The target is the ATP-dependent Clp protease adaptor ClpS from an unclassified Bradyrhizobium.

Target sequence: MLEVLVFNDDVTPMDFVVNVLERVFGKSRDEAIKIMLEAHHDGQASCGVYAETHARDLASRAKVCAEQAGHPLKFSVAKATPSG

Starting minibinder: DDEEEEEDEEEMEEYVREARQRFKEVRKRNPLSDRINRKLEDYLDFMYSLLLRYRRILREGDDSEEELRVLRRAAGWVARDFRRRIEEVLARAQ

Folding the sequences together gives this model.
Amino acid sequence: MLEVLVFNDDVTPMDFVVNVLERVFGKSRDEAIKIMLEAHHDGQASCGVYAETHARDLASRAKVCAEQAGHPLKFSVAKATPSG
Amino acid sequence: DDEEEEEDEEEMEEYVREARQRFKEVRKRNPLSDRINRKLEDYLDFMYSLLLRYRRILREGDDSEEELRVLRRAAGWVARDFRRRIEEVLARAQ
């Protein structure tokens, strides 16, 4: 299982970040807002934990969305850290 | 419940109004780059969008109380983060 991370930057519109989290990661609007704000507070936030192939696909699709929109928004994958 | 929701709406309105006022004050005293101005305006636009969605839910009455709670919390978090960003911008302007 891999964790997909999103990172804060000073350029990407907040609405875009929320929209990517909704469209690519299937987050509800409230979950997407919480994740976006966590990234702003902590510098990064978890988008979720997924099977390895799925996590890499989601991160890749999100990266492509940001690149196509011209935003520096970054995503990465990392080994899942147990919650708690 | 109805009175609490109206108080939450008023609080969210105050967040928007205070942030707009603060932005005007900072911009008046500090020449800000276009990128920084756009980012700060993004905060204001996003905060306002949360308020508009809150109002729509109250008017239509068909969404969960959880969504109202999240919107109120999000508005508070965004307002606090906006204030932090303003302080960072001011510190760099020195």

All structures and binding outcomes described here are computational predictions, and none comes from an experiment.

## Candidate 1: D42A

The mutation D42A, in binder helix 2, is predicted to impair binding relative to the starting design, which remains the reference. D42 lies against target P13 and hydrogen-bonds to the backbone of target M14. An alanine side chain cannot accept that bond, and the candidate has no reliable placement, which suggests that the aspartate helps locate the helix.

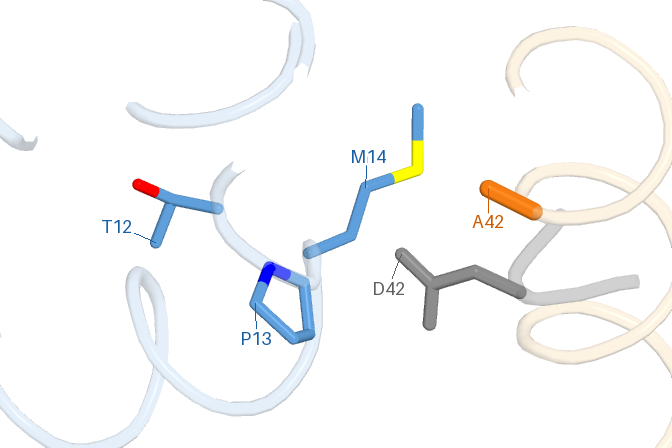
D42A beside target T12, P13 and M14, with the old side chain gray, the new one orange and target residues blue. These views use one predicted model apiece and draw its polar contacts as dashes; the description keeps to bonds found in a majority of the models.

## Candidate 2: E66D, W77A, E88G

With E66D, W77A and E88G in binder helix 3, predicted affinity rises, and this candidate becomes the reference. W77 rests on target L37, which alanine only grazes. Position 66 loses a faint contact with target D30, and position 88 has no lasting partner before or after.

The gains lie elsewhere: binder K39 now meets and hydrogen-bonds to target H40, and binder F46 reaches target D15. Removing the bulky indole may let the helices settle differently, but no single mutation can be credited.

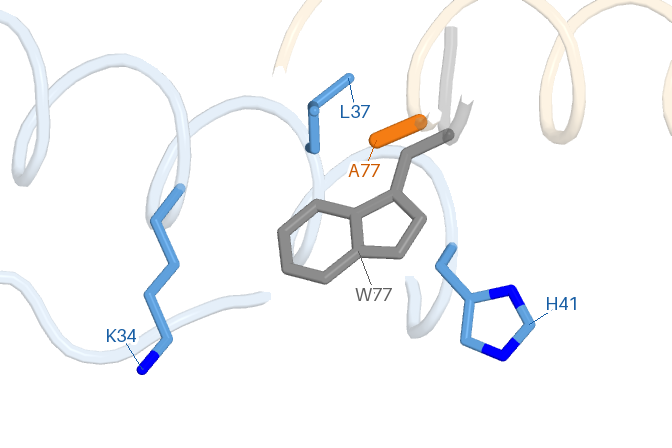
W77A with target K34, L37 and H41.

## Candidate 3: A19D

A19D, in binder helix 1, scores below the reference. Neither residue keeps a contact with the target, yet binder K39 loses its packing against target D10. Aspartate suits a helix less well than alanine and may disturb the fold, although the contacts do not show how the effect travels.

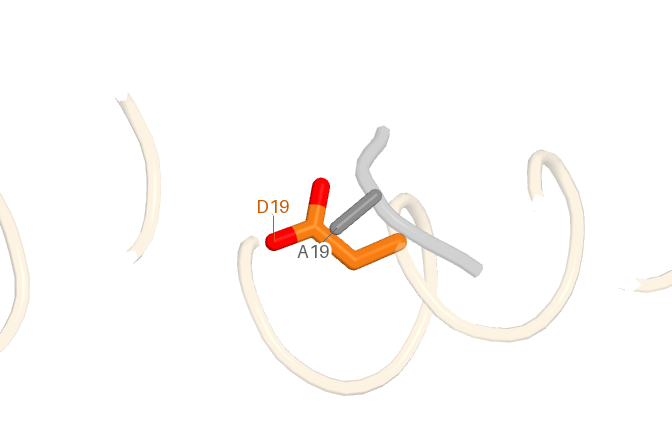
A19D, with no target residue near enough to draw.

## Candidate 4: L71R

Computed binding goes down sharply with L71R in binder helix 3. L71 has no persistent target partner, so no lost contact accounts for the uncertain docking. The leucine may help hold the binder's helices together, a role ill suited to a charged side chain.

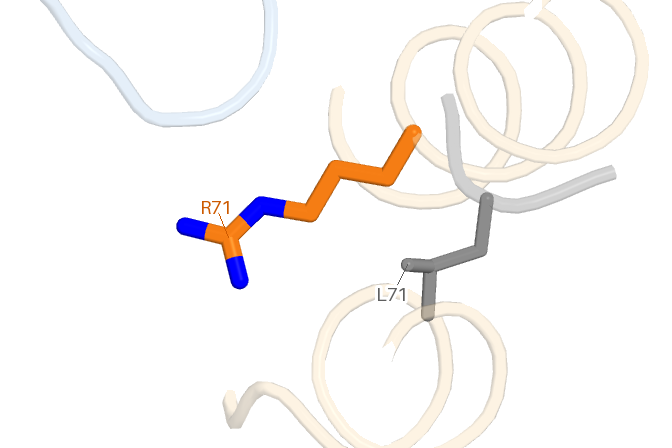
L71R overlaid on the reference pose, with no target residue within drawing range.

## Candidate 5: K39E, R53A, D81E

Together, K39E, R53A and D81E are predicted to diminish binding greatly, and no dependable complex forms in the model. Binder K39 lies against target D10 and hydrogen-bonds to target H40, so glutamate here would bring one acid next to another. R53A removes a positive charge near target R29, while D81E lengthens a side chain that skims target H40 and H41. The charge reversal at 39 is a plausible cause, but it is not tested alone.

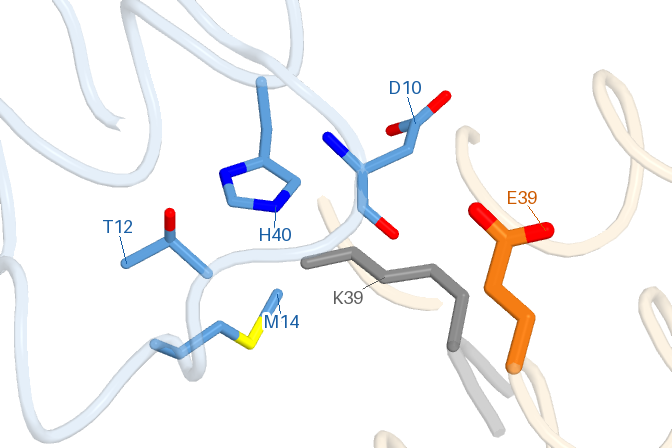
K39E overlaid on the reference pose, with target D10, T12, M14 and H40.

## Candidate 6: L50I

Predicted affinity falls with L50I in binder helix 2. Leucine brushes target I33, whereas isoleucine, which branches closer to the backbone, does not maintain the contact. The hydrogen bond to target H40 also passes from binder K39 to D81. Side-chain shape at this position seems to influence how the binder sits.

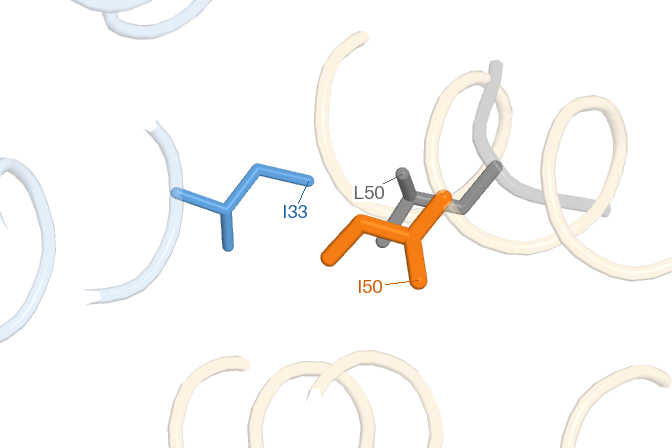
L50I with target I33.

## Candidate 7: L50F

L50F scores far below the reference. Leucine's light touch on target I33 gives way to a complex with no well-defined arrangement. Both isoleucine and phenylalanine preserve hydrophobicity, so the position appears to depend on leucine's particular size and shape.

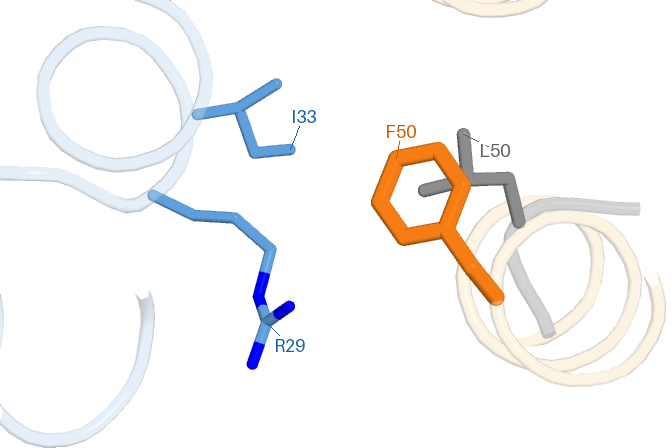
L50F overlaid on the reference pose, with target R29 and I33.

## Candidate 8: A74Y, R84S, R85L

The helix 3 mutations A74Y, R84S and R85L are predicted to impair binding severely. In the reference, binder A74 sits against target I33, R84 packs and hydrogen-bonds with target H41, and R85 forms a salt bridge with target D10. Tyrosine may crowd a space that fits a methyl group, serine lacks arginine's reach, and leucine lacks its charge. Any of these could explain why the candidate cannot be placed reliably.

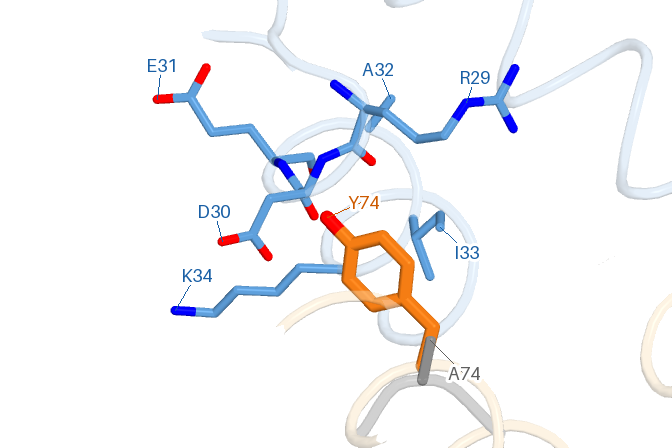
A74Y overlaid on the reference pose, with target residues R29 through K34.

## Candidate 9: F46V

With F46V in binder helix 2, predicted affinity falls steeply. The F46 ring lies among target M14, D15, V18, I33 and M36, covering a largely hydrophobic patch. Valine is also nonpolar but probably too short to span this surface, and the docking becomes uncertain. This single mutation points to F46 as an anchor of the interface.

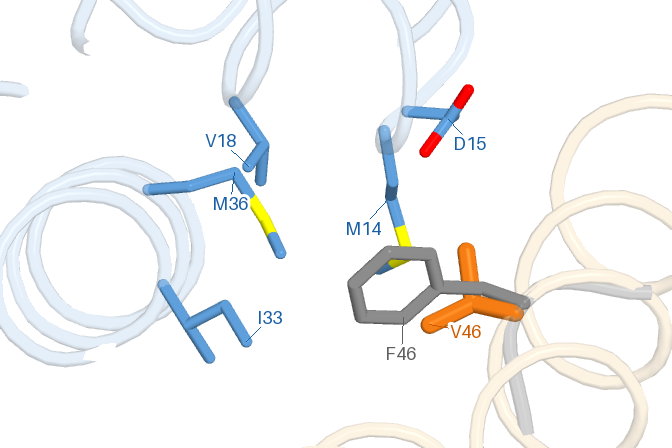
F46V overlaid on the reference pose, with target M14, D15, V18, I33 and M36.

## Candidate 10: V70H

V70H, in binder helix 3, is predicted to boost binding greatly and joins E66D, W77A and E88G in the new reference. Like valine, histidine rests against target D30, but its polar ring may be a better neighbor for a carboxylate.

Contacts also change around target H40. Binder Y43 now packs against it, Y43 and D81 both gain hydrogen bonds to it, and K39 keeps its hydrogen bond while losing its packing there. Part of the benefit may therefore arise well away from the mutation.

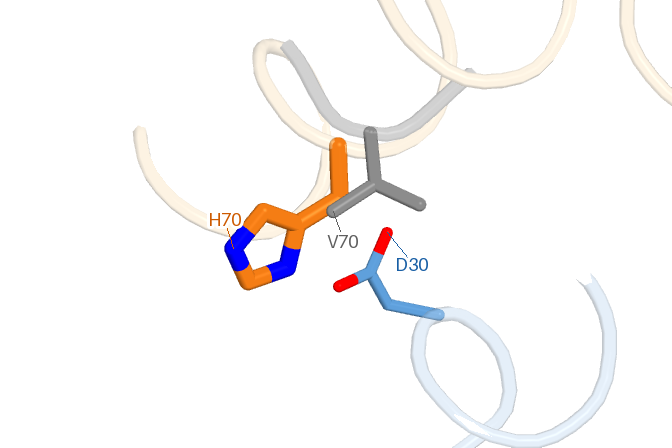
V70H with target D30.

## Candidate 11: R35Y, D42S, Y43E

Computed binding goes far down with R35Y, D42S and Y43E, and the binder's placement becomes doubtful. Binder R35 only skims target D10 and V11, but D42 holds the backbone of target M14, and Y43 bridges target M14 and H40. Serine may be too short for the backbone bond, and glutamate cannot reproduce aromatic packing. The result agrees with D42A, though the effects cannot be separated.

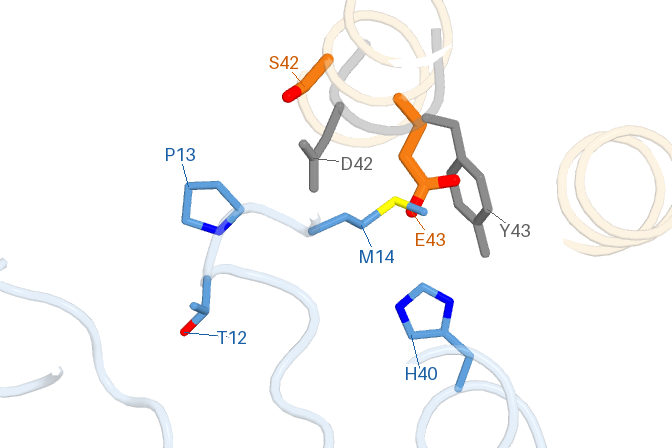
Y43E and D42S overlaid on the reference pose, with target T12, P13, M14 and H40.

## Candidate 12: V78A

V78A, in binder helix 3, is predicted to diminish binding substantially. Valine presses against target L37, and trimming it to alanine leaves no trustworthy bound arrangement. With neighboring W77 already replaced, V78 may supply hydrophobic cover for that leucine that the binder cannot spare.

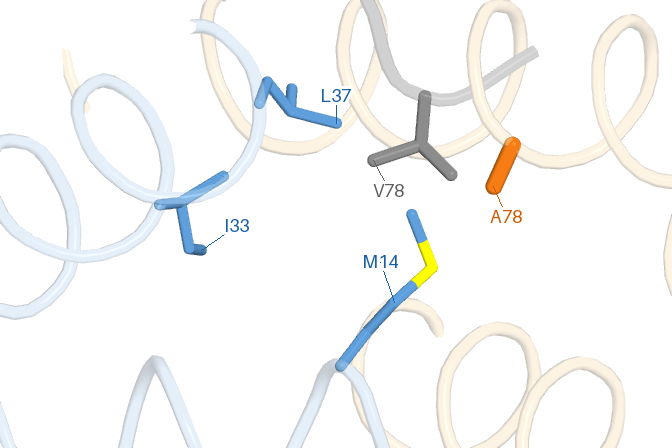
V78A with target M14, I33 and L37.

## Candidate 13: F46Q, R53E, R84Y

The candidate carrying F46Q, R53E and R84Y scores far below the reference and has no settled placement. Glutamine offers a polar amide to the hydrophobic patch under binder F46. R84Y replaces an arginine that bonds to the backbone of target H40 and lies on target H41, while R53E reverses the charge beside target R29. Given F46V, losing the ring may be enough to explain the drop.

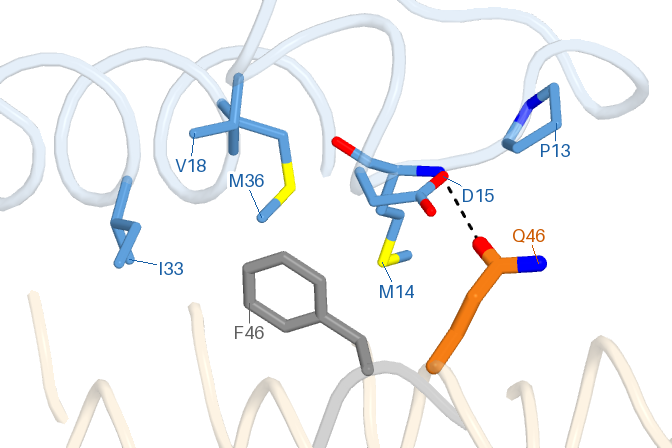
F46Q with target P13, M14, D15, V18, I33 and M36.

## Candidate 14: F46T, R53K, R85K

Predicted affinity falls markedly with F46T, R53K and R85K, and the modelled complex is again unreliable. The lysines preserve positive charge at the positions facing target R29 and D10, though with different geometry. Threonine is about as small as valine and more polar, making F46T the likeliest cause without isolating it.

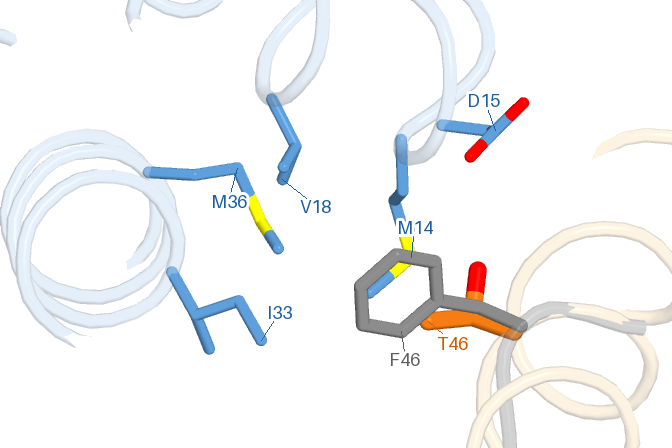
F46T overlaid on the reference pose, with target M14, D15, V18, I33 and M36.

## Candidate 15: R53E

On its own, R53E in binder helix 2 leaves computed binding essentially unchanged, and the reference keeps arginine. R53 lies against target R29 despite their like charges. Glutamate retains the packing and adds a salt bridge, perhaps to little effect because water competes for both charges. This result suggests that the loss in candidate 13 comes from its other mutations.

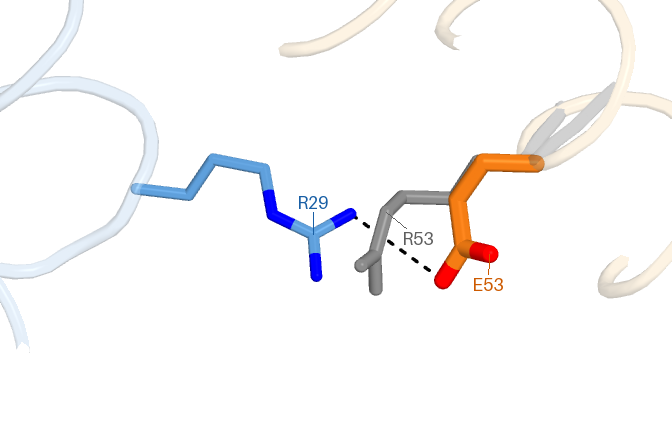
R53E with target R29.

## Candidate 16: R35Q, K39R, F46S

R35Q, K39R and F46S are predicted to impair binding heavily, leaving no convincing docked structure. Binder R35 is peripheral, and K39R keeps the charge near target D10 while altering the group offered to target H40. Serine at 46 gives up nearly all of the ring's nonpolar surface. That is probably the main loss, although the other mutations may contribute.

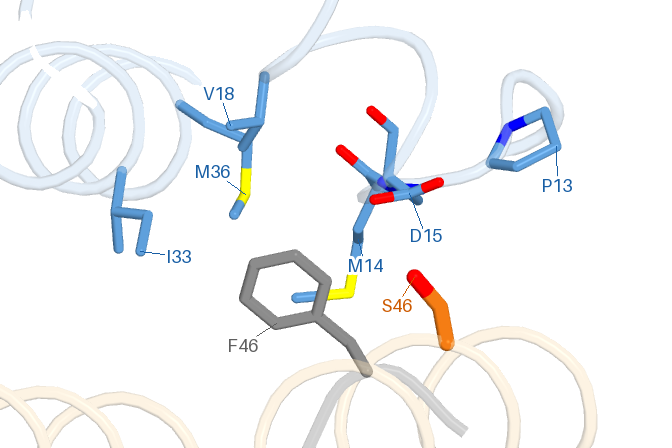
F46S overlaid on the reference pose, with target P13, M14, D15, V18, I33 and M36.

## Candidate 17: R53I, R84K, R85S

With R53I, R84K and R85S, computed binding goes down by a wide margin, and the binder adopts a different pose. I53 no longer meets target R29, and S85 loses the salt bridge to target D10. K84 merely grazes that aspartate, whereas R84 engages target H40 and H41. Binder F46 is still present, so the aromatic anchor seems insufficient to fix the orientation alone.

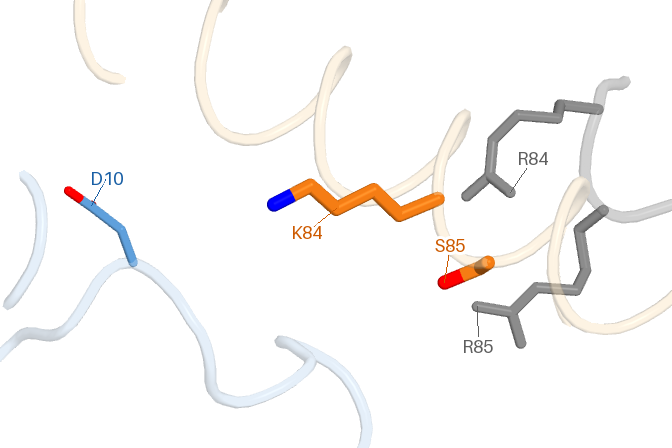
R84K and R85S near target D10, with the reference binder overlaid on the new pose.

## Candidate 18: H70L

H70L scores far below the reference. Leucine still lies against target D30, but binder Y43 and D81 lose their hydrogen bonds to target H40, the same bonds that appear with V70H. Valine and leucine both lack histidine's polar ring, which suggests that simple contact with the aspartate is not enough to support this distant network.

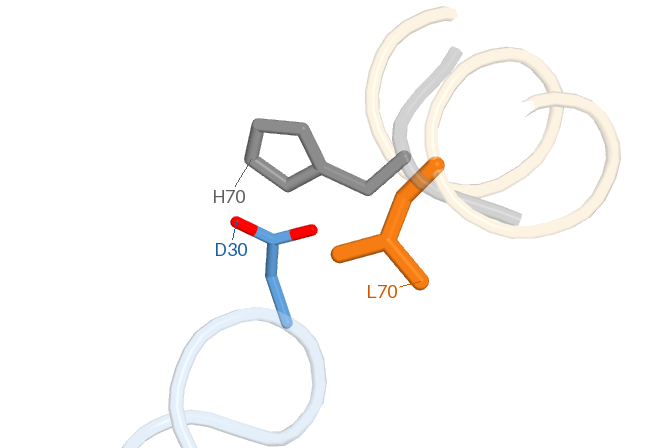
H70L with target D30.

## Candidate 19: R73L

Predicted affinity holds about level with R73L in binder helix 3, and the mutation is not adopted. Neither side chain engages the target consistently, which may be why exchanging a charge for a hydrocarbon is tolerated here.

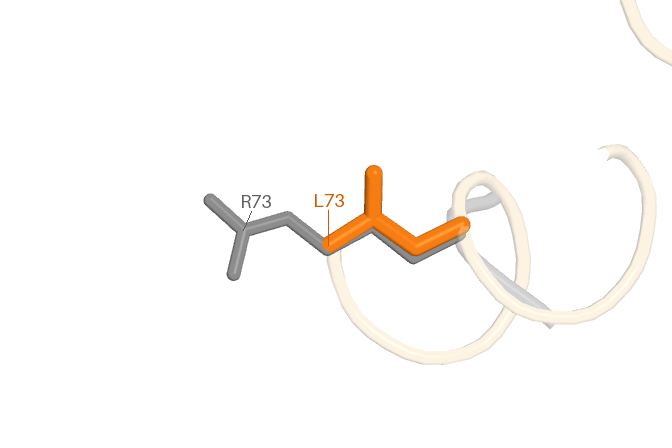
R73L, with no target residue close enough to show.

## The resulting design

The best design overall is candidate 10, which carries E66D, V70H, W77A and E88G. Its predicted binding is far above that of the starting design, and its interface is modelled with confidence.

Final sequence: DDEEEEEDEEEMEEYVREARQRFKEVRKRNPLSDRINRKLEDYLDFMYSLLLRYRRILREGDDSEDELRHLRRAAGAVARDFRRRIEGVLARAQ

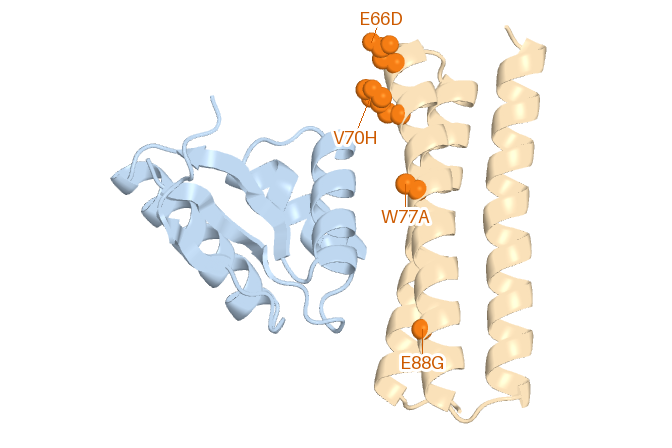
The final complex, with the target pale blue, the binder pale orange and side chains that differ from the start as orange spheres.

## What ClpS wants from a binder

The predictions favor a hydrophobic center: phenylalanine at binder position 46 over target M14, V18, I33 and M36, valine at 78 against target L37, and leucine at 50 near target I33. Small residues at 74 and 77 fit the best design, though both positions are tested only alongside other mutations.

Around this center, they favor well-placed polar groups. Binder D42 holds the backbone of target M14, H70 faces target D30, and K39, Y43 and D81 hydrogen-bond to target H40. Binder R84 reaches target H40 and H41, and R85 pairs with target D10. Of these polar positions, only 42 and 70 are supported by single mutations.

The predictions disfavor shrinking binder residues 42, 46 or 78, reshaping L50, and placing an aliphatic side chain at 70. They also disfavor the charges tried at 19 and 71, even though neither position holds a target contact. A salt bridge from position 53 to target R29 is tolerated but brings no predicted gain.